User: An arginine stands out near the start of this target's chain. What is the protein, and what meets that arginine?

Reply: It is a PRD domain-containing protein from Sneathia, possibly a single domain, and the second helix of a 69-residue minibinder lies against the arginine. All structures and binding effects here are model predictions, so experiments could disagree.

User: These are the sequences.

Target: MEQLLERLEIMRNANILSQNNMEKVISMIHLLKNDYNIQMTEENSGILVTHVAMYLGRKDTSNVDSLDEDSLKEIRESKYYDLSENILEKIEKNILGNIKKNERNFILLHIINMLDIINK

Starting binder: MSEEEEEELEEELEEELEEIRREMLKALDKVEKAAAERGYDEEIVESTKDGIELDAREMAIQLFRRYRR

In silico complex, binder last:
Amino acid sequence: MEQLLERLEIMRNANILSQNNMEKVISMIHLLKNDYNIQMTEENSGILVTHVAMYLGRKDTSNVDSLDEDSLKEIRESKYYDLSENILEKIEKNILGNIKKNERNFILLHIINMLDIINK
Amino acid sequence: MSEEEEEELEEELEEELEEIRREMLKALDKVEKAAAERGYDEEIVESTKDGIELDAREMAIQLFRRYRR
């Protein structure tokens, strides 16, 4: 937790993360703890947190294409697919709002990766 | 696809890749400057920069995928 918060402070003070978007990322961290008993850490979630923070700064772009078929297959075949989809739906509803389909799959893959790291 | 159409697509790809690279470098530079002004844990500073680089790499990979279609 503390190292993730330091990462967010670095990004905030570098002016690549707005205060409003930093609060959204912090809300996501609390949501995972409160609703799923998942403790996000620098080790399991540094990449996820950074991706979401960068996404929030560019969320109006249409540059991101769909994931390749191998990545889509990895998502569909993950034993964490159902849980990760549930988590992402909660994040969308309460924090991020509607996420474009291509970006949604990127975030989903990063959630799956976090869960893989936690449950090693 | 004609030779002219292929050449135009390559130019568009190069411009978009350069923009991704430029935005990544701006973010990295901003992190370096913020870290020089404050006493952050150096390990966290480096891992933050690694995350920014990975995000840019992911965007570039998807851009190449669009080009290969």
């Amino acid at each position: 937790m503390e190292q993730l918060l330091e990462r967010l402070e670095i990004m905030r003070n570098a002016n690549i993360l707005s205060q409003n978007n930093m609060e959204k990322v912090i809300s996501m961290i609390h949501l995972l703890k409160n609703d799923y008993n998942i403790q996000m850490t620098e080790e399991n979630s540094g990449i996820l947190v950074t991706h979401v923070a960068m996404y929030l700064g560019r969320k109006d772009t249409s540059n991101v294409d769909s994931l390749d078929e191998d990545s889509l297959k990895e998502i569909r075949e993950s034993k964490y697919y159902d849980l990760s989809e549930n988590i992402l739906e909660k994040i969308e509803k309460n924090i991020l709002g509607n996420i474009k389909k291509n970006e949604r799959n990127f975030i989903l893959l990063h959630i799956i990766n976090m869960l893989d790291i936690i449950n090693k | 696809m004609s030779e002219e159409e292929e050449e135009e697509l390559e130019e568009e790809l190069e411009e978009e890749l350069e923009e991704i690279r430029r935005e990544m470098l701006k973010a990295l530079d901003k992190v370096e400057k913020a870290a020089a002004e404050r006493g952050y844990d150096e390990e966290i500073v480096e891992s933050t920069k690694d995350g920014i680089e990975l995000d840019a790499r992911e965007m570039a990979i998807q851009l190449f995928r669009r080009y290969r279609r």

What do the substitutions R66L and R69Q do at the binder's tail?

Reply: They give a predicted gain and become the baseline. Binder position 66 trades a salt bridge with target Asp65 for packing on target Val64, while the new Gln69 only grazes that loop. Nonpolar contact may help, but neither substitution is tested alone.

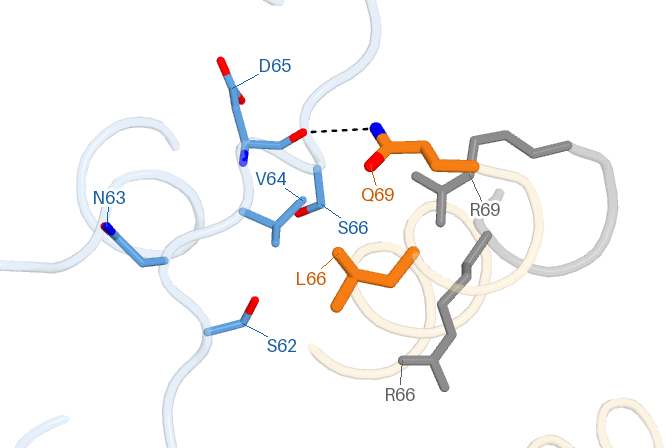
R66L and R69Q near target Val64 and Asp65, with old side chains gray, new ones orange and target residues blue. Here and below, any dashes link polar atoms that lie close in one sampled model; only those that persist from model to model count as bonds in the text.

User: And E58K, in the second helix?

Reply: The predicted loss is large, so the baseline stays. The glutamate hydrogen-bonds to target His51 and His110; lysine merely rests against target Phe106 and His110. Positive charge may be unwelcome beside these histidines.

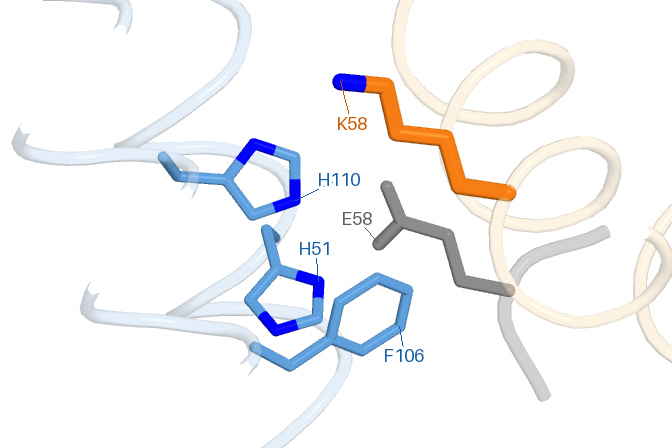
E58K with target His51, Phe106 and His110.

User: How about E16K with G51D?

Reply: This predicted gain makes a new baseline. Binder Lys16, on the first helix, forms a salt bridge with target Asp65, where glutamate had no steady contact. Binder Asp51 fills space that glycine left, touching target Ile47 and Thr50 and pairing with the arginine, Arg7. Both match charges, and either could be responsible.

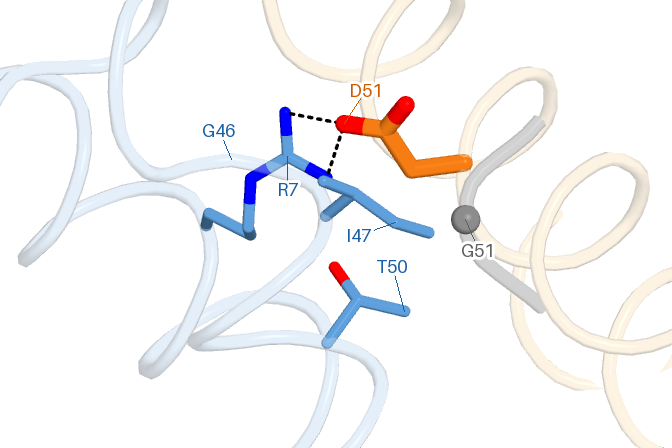
G51D with target Arg7, Ile47 and Thr50.

User: What about R38M and M59R?

Reply: Predicted binding is unchanged, and neither is kept. Binder loop position 38 lets go of target Asn13. Binder Arg59 takes over from Lys16 as the partner of target Asp65, but sits near the like charge of target Arg58.

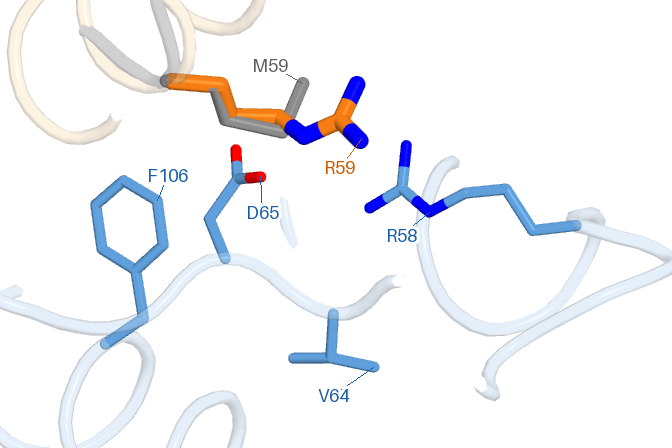
M59R with target Arg58, Asp65 and Phe106.

User: Next, D51L with E58F?

Reply: The prediction is level, so the baseline holds. Binder Leu51 loses the salt bridge but still covers target Arg7, Ile47 and Thr50, suggesting that filling this space may matter as much as charge. Binder Phe58 leans on target Phe106 and His110, which the glutamate now only brushes.

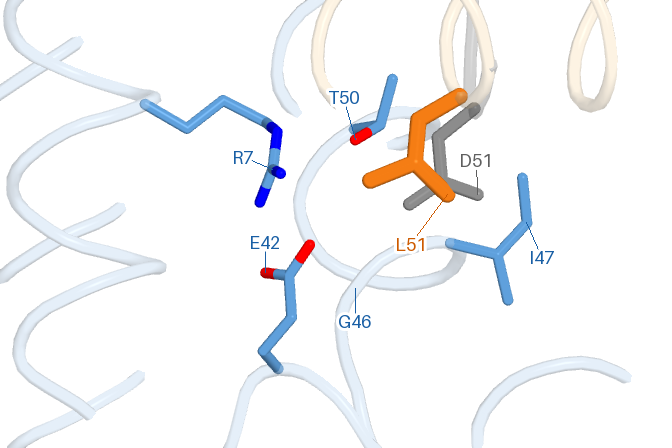
D51L with target Arg7, Gly46, Ile47 and Thr50.

User: And L63F with L66I?

Reply: No predicted change follows, and both are dropped. Binder position 63 skims the target loop with either side chain. Binder Ile66 keeps the leucine's current contacts with target Ser66 and Leu67 and adds Asp68, while binder Lys16 loses its salt bridge.

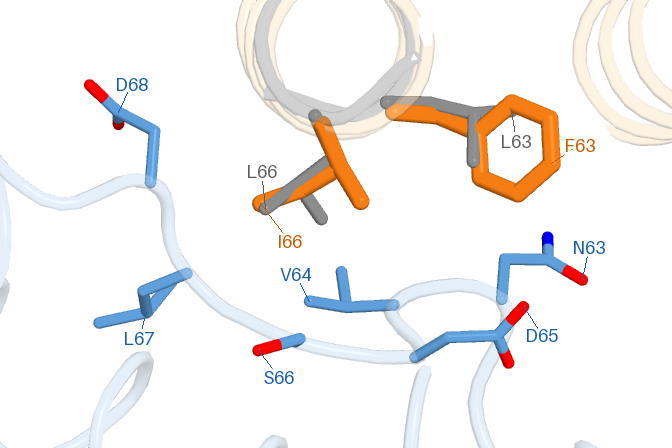
L63F and L66I along the target loop from Asn63 to Asp68.

User: What does Q62H do?

Reply: It brings a predicted gain and joins the baseline. Like the glutamine, binder His62 lies against target Leu67 and Phe106 and hydrogen-bonds to Ser71, though the bonds to target Asp68 go. A flat, less flexible ring plausibly fits this partly nonpolar spot better.

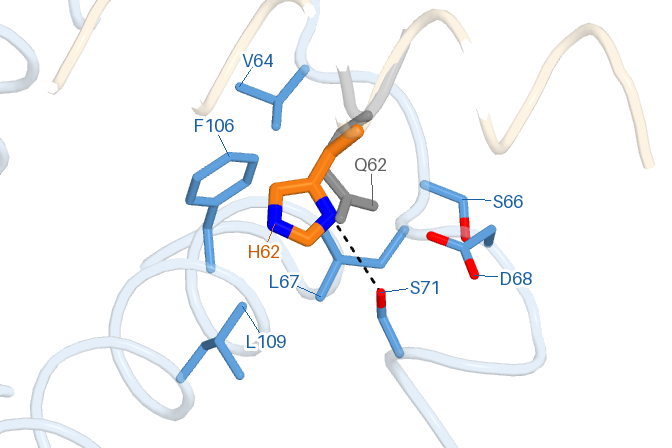
Q62H with target Leu67, Asp68, Ser71 and Phe106.

User: How do Y40F and E58T fare?

Reply: They make no predicted difference and are set aside. Binder Phe40 lacks the hydroxyl that bonded to target Asn13, but stays on target Glu6 and Ile10, and binder Arg38 bonds to Asn13 instead. Binder Thr58 hardly reaches the target. Since neutral residues are tolerated there, the earlier lysine's charge looks the likelier problem.

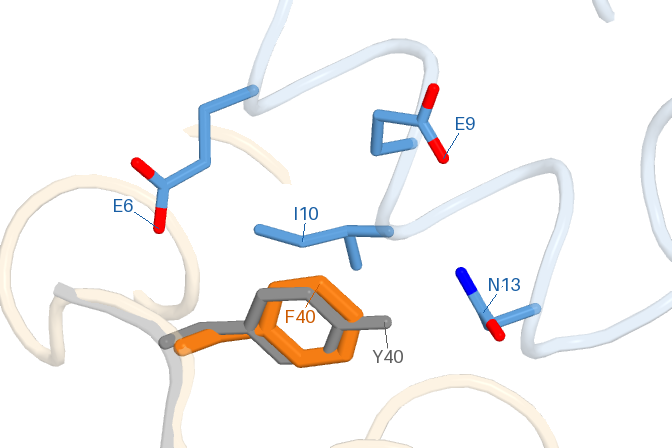
Y40F with target Glu6, Glu9, Ile10 and Asn13.

User: What of D41N with I44Q?

Reply: Predicted binding holds steady, as does the baseline. Binder position 41 loses its backbone hydrogen bond to target Glu6. Binder Gln44 gives up isoleucine's contact with target Arg7 but bonds to Glu42 and the Gln3 backbone, perhaps compensating.

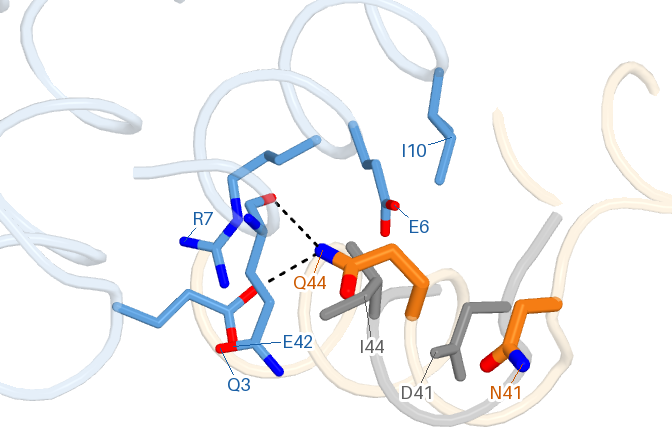
D41N and I44Q with target Gln3, Glu6, Arg7 and Glu42.

User: And A34K with D55E?

Reply: A large predicted loss rules this candidate out. Binder Lys34 adds target Asn13 to alanine's contact with Ala14, and binder Glu55 keeps its bond to target His51 while reaching Ile47. Elsewhere, binder Glu23 loses its salt bridge to target Arg58. Longer side chains may push the helices out of place, though which one does so is unclear.

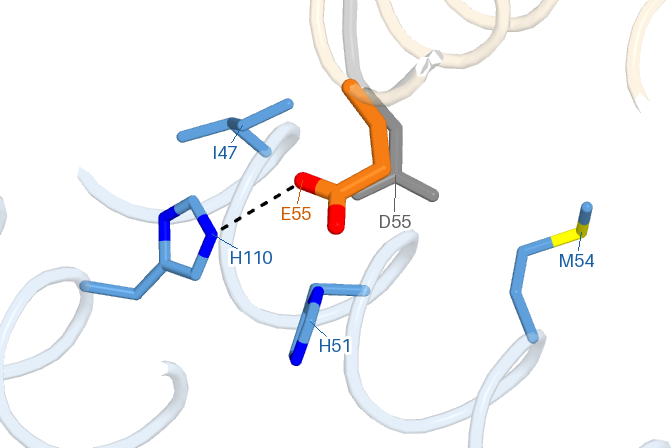
D55E with target Ile47, His51 and Met54.

User: What happens with D55Y and H62L?

Reply: The pair shows a predicted loss and is discarded. Binder Tyr55 hydrogen-bonds to target Arg58 instead of His51. Binder Leu62 leaves target Leu67 and Ser71 for Asn102 and Glu103, keeping Phe106. Binder Lys16 and Glu23 both lose their salt bridges, suggesting a shifted pose that either substitution could cause.

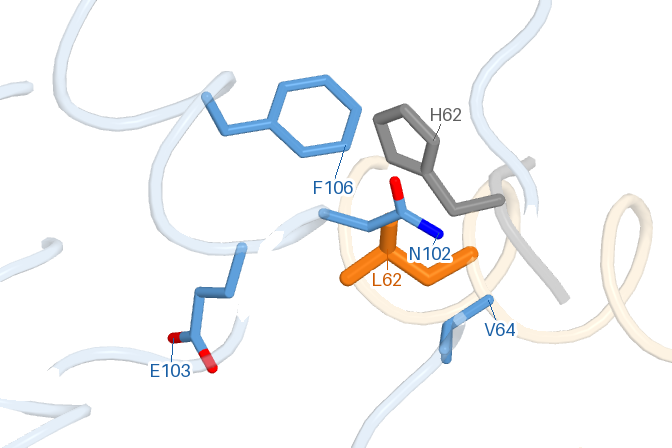
H62L with target Asn102, Glu103 and Phe106, the old binder laid onto the new pose.

User: How about K30R with R38E?

Reply: Neither gain nor loss is predicted, so the baseline remains. Binder Arg30 stays on target Ala14, exchanging contact with Ile16 for a bond to the Asn15 backbone. Binder position 38 again releases target Asn13, a contact that seems dispensable.

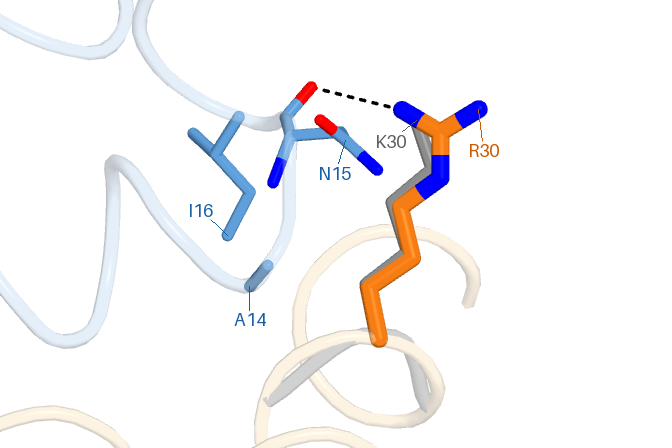
K30R with target Ala14, Asn15 and Ile16.

User: And R65K?

Reply: It is neutral in the prediction and is not kept. Either positive side chain rests against target Asp68.

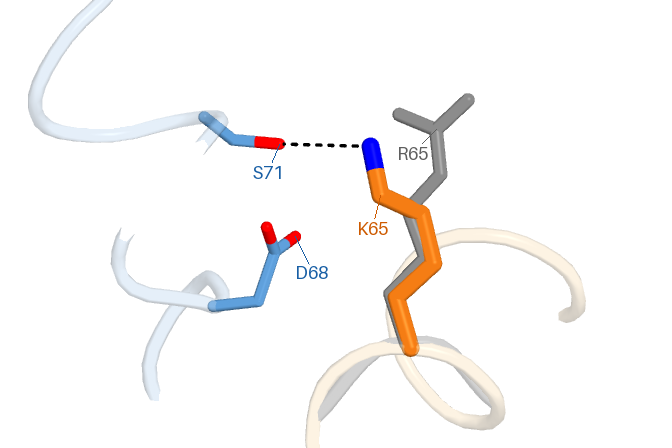
R65K with target Asp68 and Ser71.

User: What about D41E?

Reply: The prediction stays flat and the baseline stands. The longer side chain touches target Glu6, but the hydrogen bond there uses the backbone and persists.

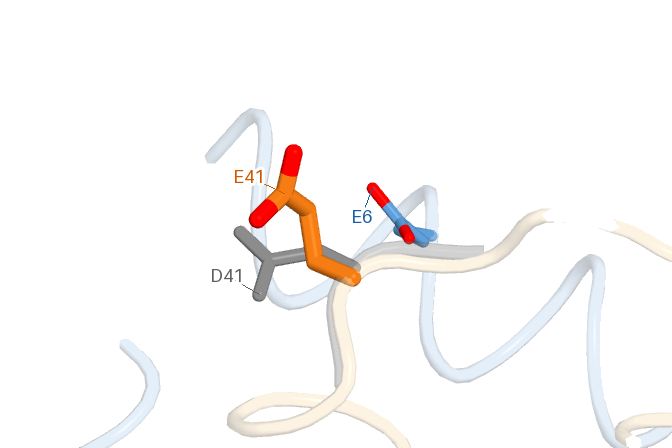
D41E with target Glu6.

User: And D41W with D51E?

Reply: Together they produce a predicted loss and are rejected. Binder Trp41 has no lasting contact. Binder Glu51 loses the salt bridge to target Arg7 yet remains near the like charge of target Glu42, and binder Ile44 and Ser47 lose contacts with Arg7 too. Leucine was tolerated without that bridge, so an unpaired charge may be the trouble, though the tryptophan could also contribute.

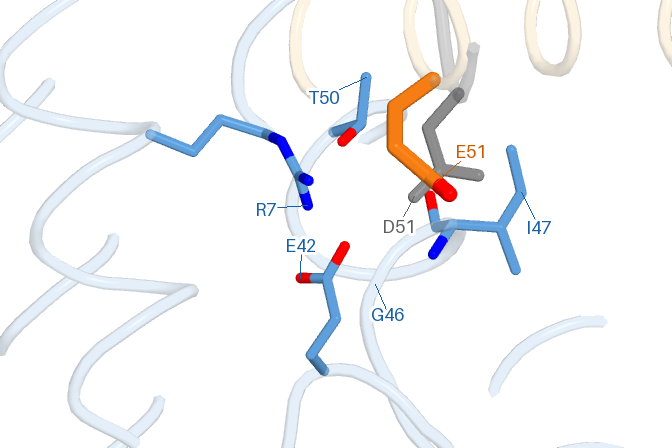
D51E with target Arg7, Glu42, Ile47 and Thr50.

User: What do E23A and T48R do?

Reply: They cause a large predicted loss, leaving the baseline in place. The candidate cannot be placed reliably, so its contacts are unknown. Alanine removes binder Glu23's salt bridge to target Arg58, and arginine brings bulk and positive charge where binder Thr48 nestled against target Arg7 and Met11. Either might be disruptive.

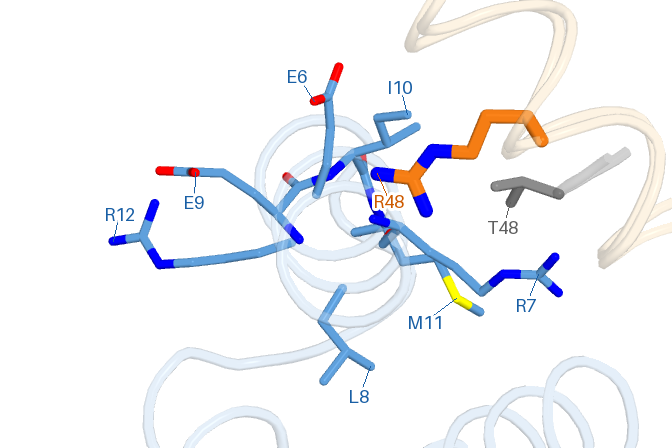
T48R near target Arg7 and Met11, the variant laid onto the earlier design's pose.

User: And K30R with Y40F?

Reply: Predicted binding matches the baseline, and neither is adopted. As before, binder Arg30 bonds to the target Asn15 backbone, and binder Phe40 stays on target Glu6 and Ile10 while Arg38 takes over the bond to Asn13.

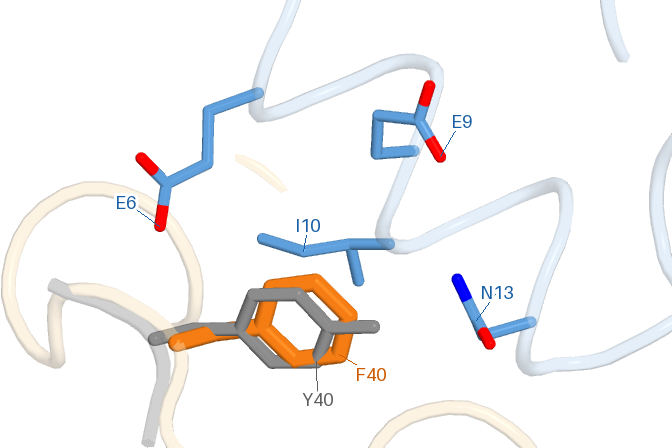
Y40F with target Glu6, Glu9, Ile10 and Asn13.

User: Which design comes out best?

Reply: The one carrying R66L, R69Q, E16K, G51D and Q62H, with a large predicted gain over the start and a confidently modelled interface.

Final binder: MSEEEEEELEEELEEKLEEIRREMLKALDKVEKAAAERGYDEEIVESTKDDIELDAREMAIHLFRLYRQ

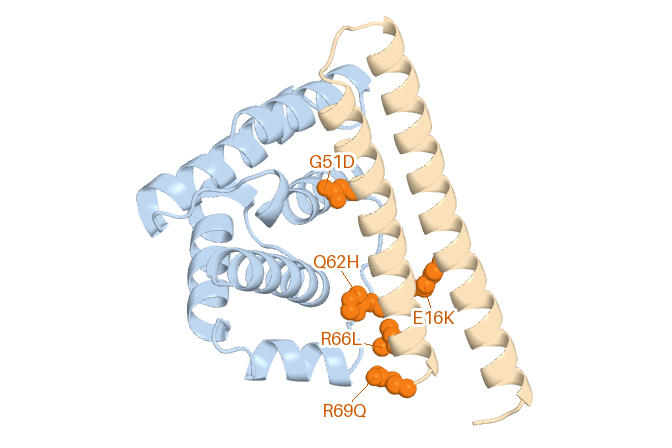
The final complex, target pale blue and binder pale orange, with side chains that differ from the start as orange spheres.

User: So what does this target want from a binder?

Reply: The predictions favor a close fit around target Arg7, from binder Ile44, Ser47, Thr48 and an aspartate, or possibly leucine, at 51. They favor histidine at binder 62, touching target Leu67, Phe106 and Ser71, and a nonpolar residue at binder 66 along the target loop. The best design also has an aromatic ring at binder 40 on target Ile10, and pairs binder Lys16 with target Asp65, Glu23 with target Arg58, and Asp55 with target His51. Binder positions 30, 38 and 65 tolerate the changes tried.

The clearest thing to avoid is lysine at binder 58. Larger residues at 34, 48 or 55, tryptophan at 41, glutamate at 51, leucine at 62 and alanine at 23 are also suspect, though each accompanies a predicted loss only as part of a pair.